The target is a DUF4360 domain-containing protein from Streptomyces.

Target sequence: MLLTSCAAERQEHVSDAGPLSANVETGATSVFAPGDHPWMETFGSYLLCSTTGTQIKLEDIRYETPVKPLKVELQLRNAPPGFDLGPITSASGQPPKFKEIGDISGQVEPFRKGVKISQKCDQDAAAHGFTELLFVVKTGKAGGHISKTWIDYTAGGDPYTLVINWQMITCGNKIGPVNGADRCNSDEA

Starting minibinder sequence: MKYRVEIQIIPKKDPSRKIYISAEVEYPDDDVATKIEIAEKAMQKGLIKNYIKDSKIRIFIRKL

This is the structural model for those sequences.
């Protein structure tokens, strides 16, 4: 058997059955902001945790942009127990200070391959803190649409992918109809 | 049963901004108590918690 020449393929264990949760449903957040462009919008509420307490090592975060924002930056927020501000839904600006909701508690750092998540999903966030994935989005006149996100990770040495179907929309002139996003054409105040 | 939950947030500091949150959720019952529970859960999950004091908030819940 000296002629087995296949390159070792990475085992395709891409599964949403792994222990990582982002604690989100299927839906959308849309932001209408008719002021000057470009603007910064930070989307959050992706609370990363382990359903089993098994340590998770993040490998990559990928996303699909039917309407591409000017820039997307991924950041992780680690909020301590007793935090004043909870998870961010959406806020104008970027960490660590938001005019609308004030200063966020905890440490915020750019996402990096190898970041570890050990916090269990079934804990009271006020008593134990939380880890939150943030999308910091720079938006021009076209708008921006992030329609789907994948988090690639390992747990127990096995590879997994978490799929997030929550959509993030910054309204602009290229945003078409999407589930829950047709509000970009709303003119009611 | 499936419900559409829509949340509109208008920050008082910038009323020209509107934040719309839309999701589908599933609950077994079709009554007013169920709609109240959906709204309370939305407030507790922090979807609107950071805006409660300083924003106009409307929550619309309808059966699909």
């Amino acid at each position: 058997m000296l002629l087995t020449s296949c390159a070792a393929e990475r085992q395709e264990h891409v599964s949403d059955a792994g222990p990582l949760s982002a604690n989100v449903e299927t839906g959308a957040t849309s932001v209408f902001a008719p002021g000057d462009h470009p603007w910064m919008e930070t989307f959050g509420s992706y609370l990363l945790c382990s359903t089993t307490g098994t340590q998770i090592k993040l490998e990559d975060i990928r996303y699909e942009t039917p309407v591409k924002p000017l820039k997307v930056e991924l950041q992780l927020r680690n909020a301590p127990p007793g935090f004043d501000l909870g998870p961010i839904t959406s806020a104008s600006g970027q960490p660590p200070k938001f005019k609308e909701i004030g200063d966020i508690s905890g440490q915020v750092e750019p996402f990096r391959k190898g970041v570890k998540i050990s916090q269990k999903c079934d804990q009271d966030a006020a008593a134990h803190g939380f880890t939150e994935l943030l999308f910091v989005v720079k938006t021009g006149k076209a708008g921006g649409h992030i329609s789907k996100t994948w988090i690639d990770y390992t747990a127990g040495g096995d590879p997994y992918t978490l799929v997030i179907n929550w959509q993030m929309i910054t309204c602009g002139n290229k945003i078409g109809p999407v589930n829950g996003a047709d509000r970009c054409n709303s003119d009611e105040a | 049963m499936k419900y559409r939950v829509e949340i509109q947030i208008i920050p008082k500091k910038d009323p020209s901004r509107k934040i719309y949150i839309s999701a589908e959720v599933e609950y077994p019952d079709d009554d007013v108590a169920t709609k109240i529970e959906i709204a309370e859960k939305a407030m507790q999950k922090g979807l609107i918690k950071n805006y409660i004091k300083d924003s106009k908030i409307r929550i619309f819940i309808r059966k699909l």

The structures and binding effects described here are model predictions, and experiments might show something different.

## Arginine at 18

What does K18R do to the starting design, our first reference? K18, on the binder's second strand, makes a backbone hydrogen bond with the target's F32.

Computed binding stays about the same, so the reference is kept. R18 holds that bond and also rests against F32, apparently to little effect.

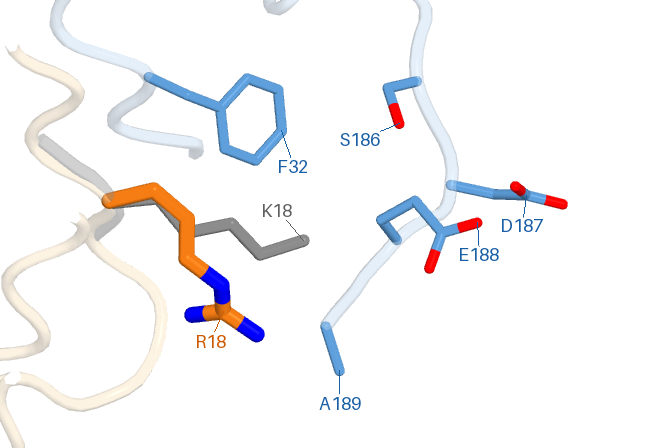
K18R beside the target's F32 and S186 to A189, with the old side chain gray, the new one orange and target residues blue. Each close-up shows one of several predicted models, with close polar atoms joined by dashes; the text counts only contacts that most of the models share.

## Proline at 46

How does G46P fare at the start of the binder's second helix, where the glycine backbone hydrogen-bonds to the target's T89?

The modelled interaction gets stronger, and this variant becomes the reference. P46 loses that bond and only grazes the target's P87, but elsewhere the binder's K18 and Y20 gain polar contacts with the target's D182. Proline may stiffen the start of the helix and help seat the binder.

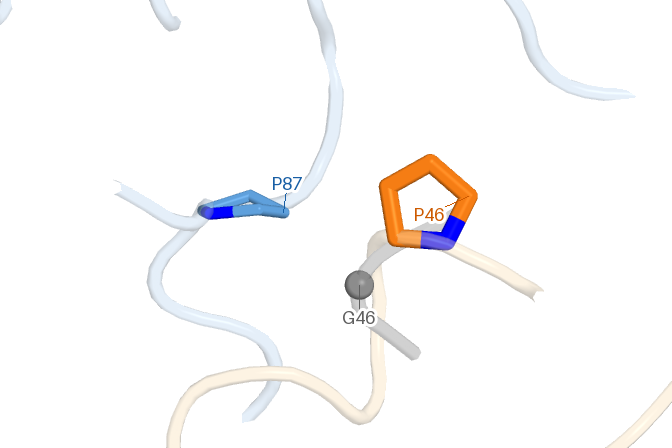
G46P with the target's P87.

## Edits at 20 and 49

What happens with Y20F and K49S together? The binder's Y20 pairs with the target's S30 backbone, hydrogen-bonds to D182 and lies against R183. Its helical K49 touches the target's D84.

The variant is predicted to bind more weakly. F20 keeps the strand pairing but has no hydroxyl to offer the target's D182, and the binder's K18 loses its salt bridge there too. S49 makes no lasting contact. Either edit could be responsible.

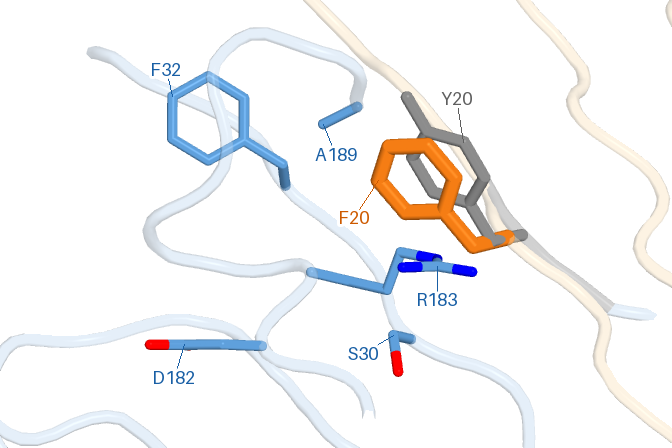
Y20F among the target's S30, F32, D182, R183 and A189.

## Both ends of the second strand

What about pairing K18R with A23L? The binder's K18 now contacts the target's F32 and D182, while A23 sits against the target's W166.

The prediction hardly moves, and neither edit is kept. R18 reproduces the lysine's contacts, salt bridge included, and L23 still meets W166. The binder's K45 gains a salt bridge to the target's E25 as K49 leaves the target's D84, perhaps an even trade.

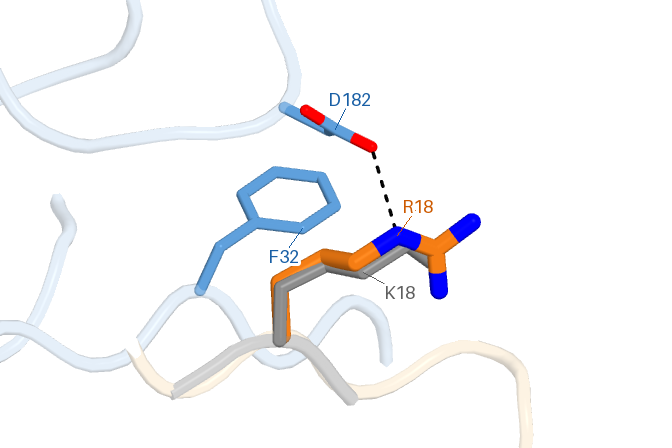
K18R with the target's F32 and D182.

## Glycine at 16

How does the binder respond to S16G, in a loop where the serine leans on the target's P34?

Computed binding is essentially unchanged, and the serine stays. G16 only brushes the target's F32 and P34, suggesting that the serine's contact contributes little.

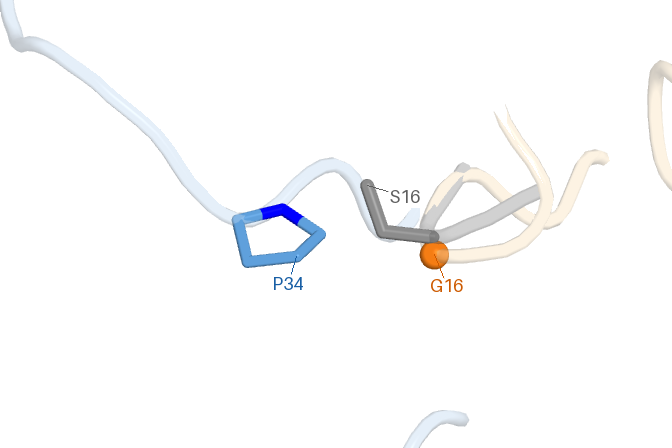
S16G with the target's P34.

## Two charges in the loop

What follows from D14F and R17A? The binder's D14 forms a salt bridge with the target's K99. Its R17 forms salt bridges with the target's E41 and E100 and touches A33 and S92.

The variant comes out far behind in the prediction. F14 lies against the target's K99 and E100, and A17 touches only E100. The loop's salt bridges are gone, as is the backbone bond from the binder's K18 to the target's F32. This charged patch probably needs charged partners, though the two edits cannot be separated.

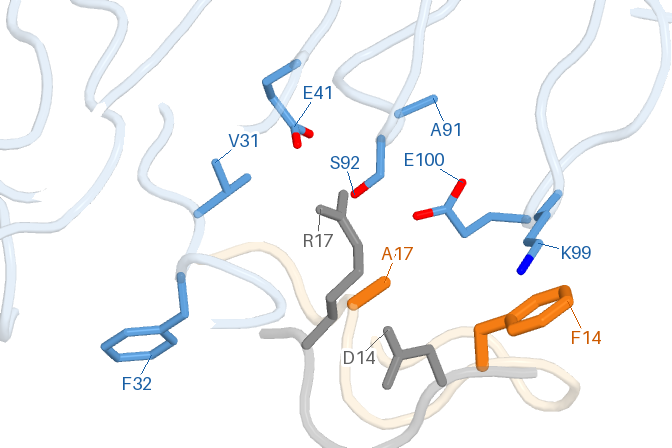
R17A and D14F near the target's V31, F32, E41, A91, S92, K99 and E100.

## Glutamate at 22

What does S22E change on the binder's second strand, where the serine pairs backbone to backbone with the target's A28?

Computed binding goes down. E22 keeps the pairing and adds a salt bridge to the target's R183, but the binder's P11, S16 and R17 each lose a contact. The new charge pair may come at the cost of fit around the loop.

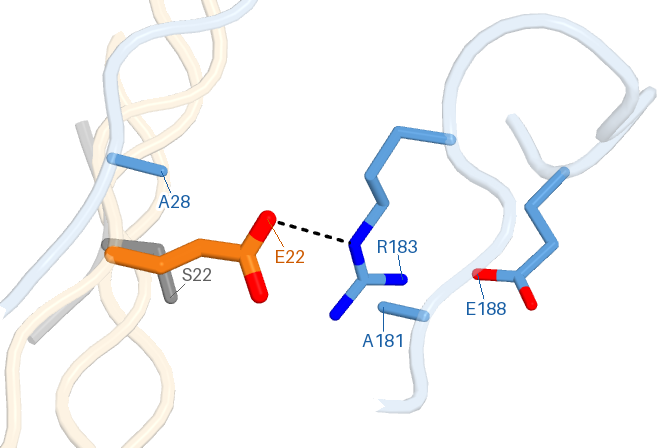
S22E with the target's A28, A181, R183 and E188.

## Edits at 23 and 51

How do A23L and Y51F work together? The binder's A23 touches the target's W166. Its Y51, in the second helix, rests on the target's T89 and I101 and hydrogen-bonds to the S90 backbone.

This variant is predicted to bind more tightly, and both edits enter the reference. L23 stays against W166, F51 keeps only the T89 contact, and the binder's K45 gains a salt bridge to the target's E25. More nonpolar side chains may suit these spots. A23L made no clear difference alongside K18R, but neither edit is tested alone, so the credit belongs to the pair.

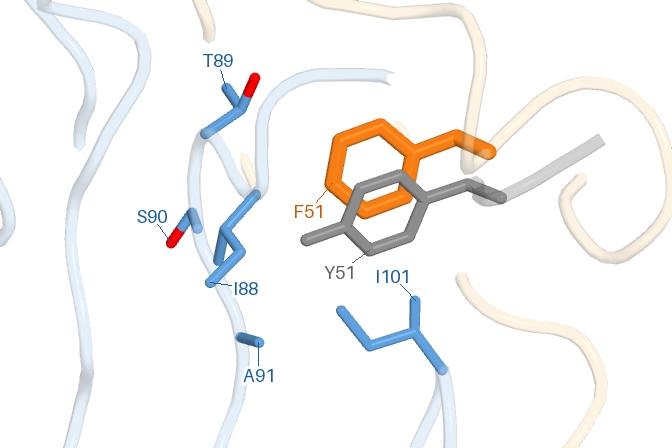
Y51F with the target's I88, T89, S90, A91 and I101.

## Threonine at 47

What is the effect of L47T in the binder's second helix, where the leucine's backbone hydrogen-bonds to the target's T89?

The modelled interaction gets weaker. T47 touches the target's P87, I88 and T89 and hydrogen-bonds to T89, yet the binder's K18 and Y20 lose contacts with the target's D182. A small polar side chain may seat the helix differently, with consequences across the interface.

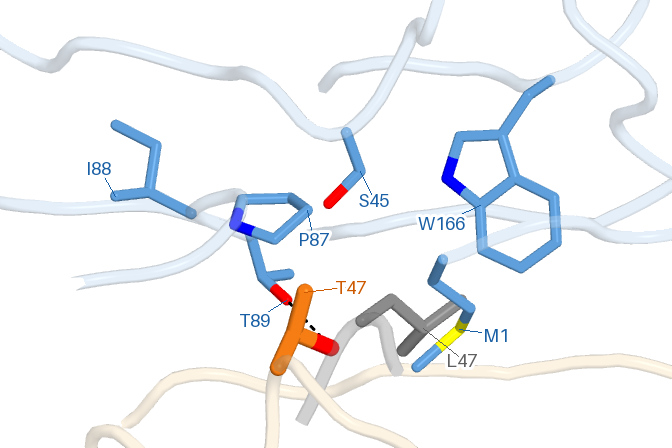
L47T among the target's M1, S45, P87, I88, T89 and W166.

## Leucine at 19

Does side-chain shape matter in I19L? The binder's I19, on the second strand, packs against the target's V31 and S90.

The variant falls behind in the prediction. L19 makes only glancing contact with the target's S30, V31 and S90, and the binder again loses contacts with the target's D182. Isoleucine branches next to the backbone, which favors strands and probably puts its bulk where this site needs it.

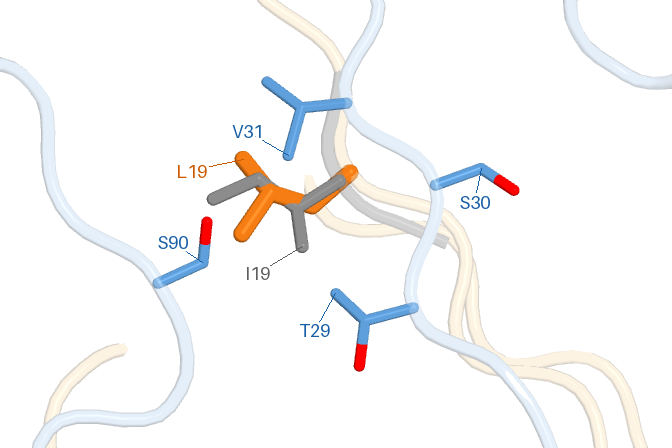
I19L with the target's T29, S30, V31 and S90.

## Alanine at 19

And what of I19A, which shortens the same binder side chain lying on the target's V31 and S90?

Computed binding drops sharply, and the binder shifts on the target. A19 scarcely reaches the target's S30, V31 and S90, and the binder's P11, S16 and K18 lose contacts. Together with the leucine result, this suggests that both size and shape matter here.

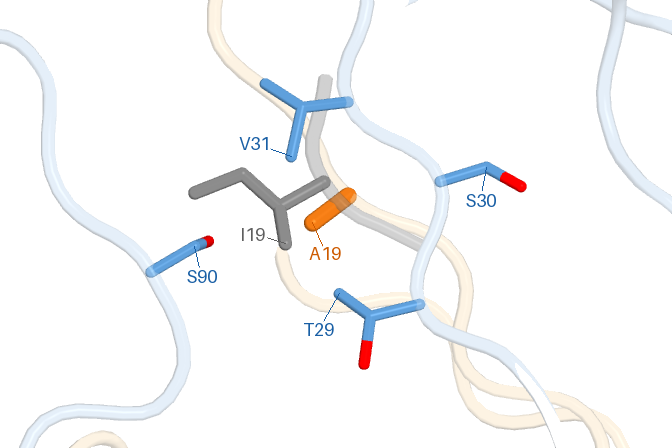
I19A with the target's T29, S30, V31 and S90.

## Phenylalanine at 18

What happens with K18F? The binder's lysine pairs with and packs against the target's F32, and forms a salt bridge with D182.

The variant is predicted to bind more weakly. F18 keeps both F32 contacts but loses the salt bridge, and the binder's Y20 loses a hydrogen bond to the target's D182. A nonpolar ring seems a poor partner for that acidic neighbor.

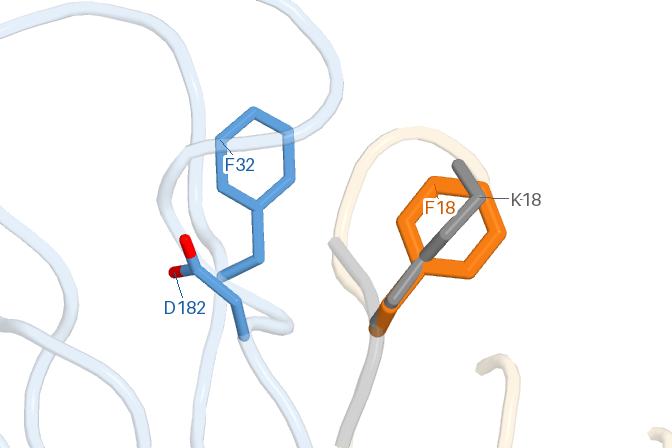
K18F with the target's F32 and D182.

## Asparagine at 47

How does L47N compare with the reference, whose leucine makes a backbone hydrogen bond to the target's T89?

Computed binding goes down. N47 keeps that bond and adds hydrogen bonds to the target's S45 and T89, but the binder's K18 and Y20 lose contacts with the target's D182. As with threonine, new local polar contacts may draw the binder away from a better overall fit.

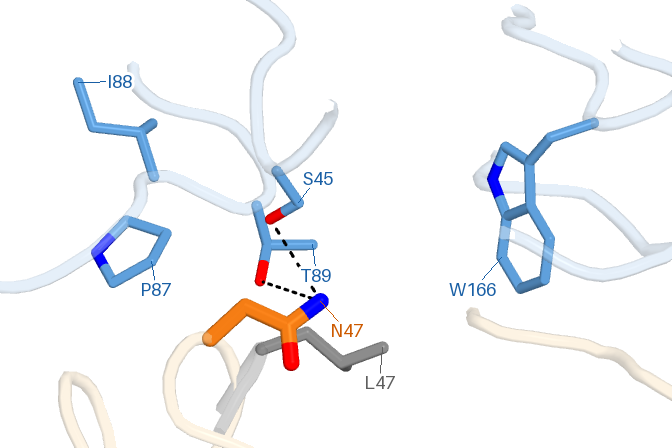
L47N among the target's S45, P87, I88, T89 and W166.

## Methionine at 16

What does S16M do where the binder's loop serine touches the target's P34?

The modelled interaction is about as strong as before, so the reference stands. M16 touches the same proline and finds no new partner, which fits a position indifferent to size.

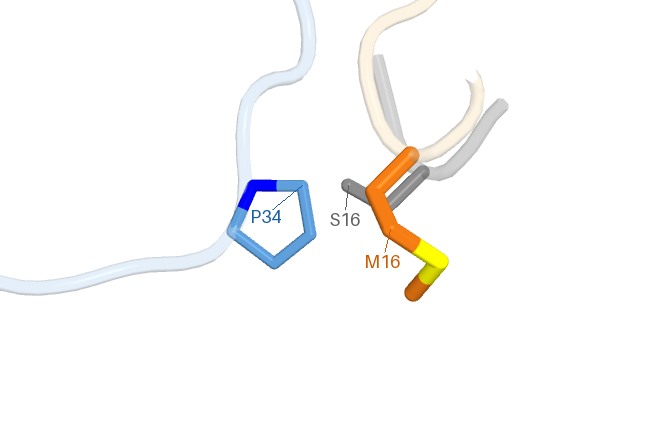
S16M with the target's P34.

## Proline at 18

How does K18P play out, given the binder lysine's backbone bond to the target's F32 and its salt bridge to D182?

The modelled interaction weakens. P18 still touches F32 but loses both polar links, and the binder's neighboring S16 and R17 give up some packing. Proline has no backbone amide hydrogen to donate, a likely handicap in a pairing strand.

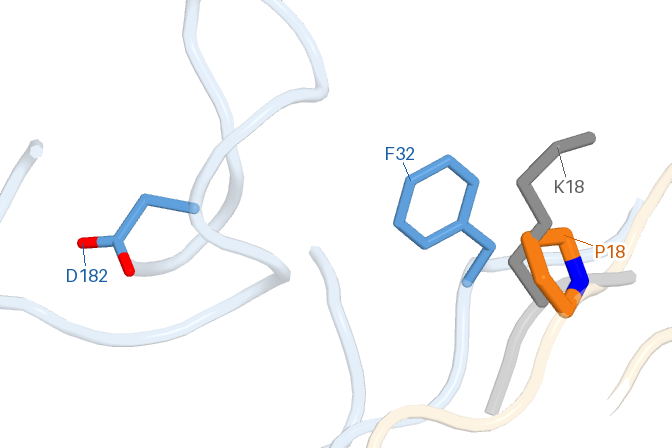
K18P with the target's F32 and D182.

## Glutamine at 50

What difference does N50Q make? The asparagine, in the binder's second helix, hydrogen-bonds to the backbone of the target's G86 and P87.

Computed binding goes up, making this variant the reference. Q50 packs against the target's I88 and hydrogen-bonds to the backbone of T89 and S90. The binder's L47 gains the target's W166 and its R4 gains N179, although its R17 loses E100. The extra carbon probably lets the amide reach better-placed backbone partners.

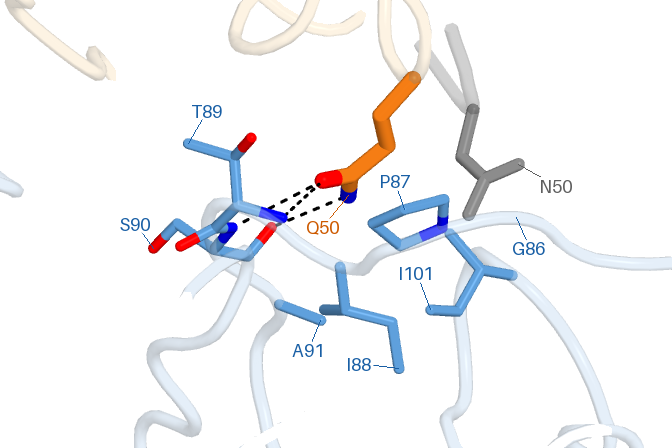
N50Q beside the target's G86 to A91 and I101.

## Edits at 16 and 18

What comes of S16V with K18H? The binder's S16 touches the target's P34. Its K18 pairs with the target's F32 and, in this reference, contacts A189 instead of D182.

Predicted binding holds roughly level, and neither edit is kept. V16 still touches P34, while H18 keeps the F32 backbone bond and loses A189. With no salt bridge to D182 at stake, the lysine may be easier to replace.

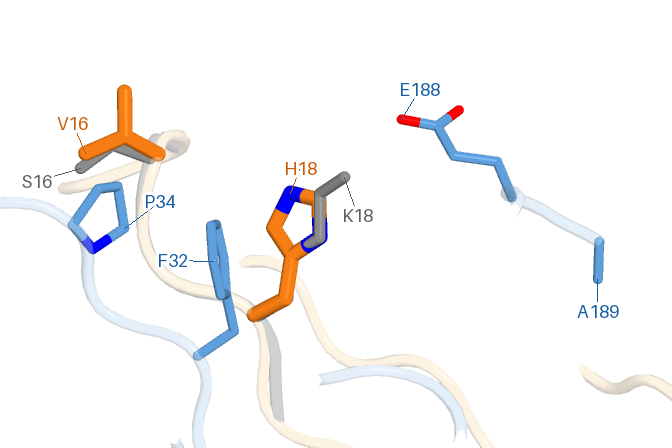
K18H and S16V with the target's F32, P34, E188 and A189.

## What the predictions favor

The best design carries A23L, G46P, N50Q and Y51F. It comes out far ahead of the start in the prediction, with a confidently modelled interface.

Final sequence: MKYRVEIQIIPKKDPSRKIYISLEVEYPDDDVATKIEIAEKAMQKPLIKQFIKDSKIRIFIRKL

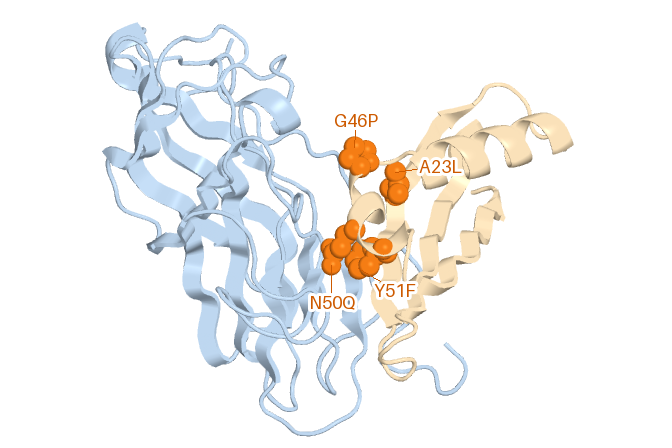
The final complex, with the target pale blue, the binder pale orange and side chains that differ from the start as orange spheres.

The predictions favor a binder strand whose positions 18, 20 and 22 pair with the backbone of the target's F32, S30 and A28. Binder position 19 wants isoleucine against the target's V31 and S90, with leucine worse and alanine much worse. Position 18 accepts lysine, arginine or, in the setting tried, histidine. Avoid phenylalanine or proline there, and glutamate at 22.

In the binder's loop, position 16 is permissive, but D14 and R17, which pairs with the target's E41, are best left charged. Y20 and K49 are also safer kept, although both pairs were only changed jointly.

In the binder's second helix, the predictions favor proline at 46, leucine at 47 near the target's W166, and glutamine at 50 reaching the target's T89 and S90 backbone. Phenylalanine at 51 is favored in combination with leucine at 23. Avoid small polar residues at 47, whose added hydrogen bonds come with lost contacts elsewhere.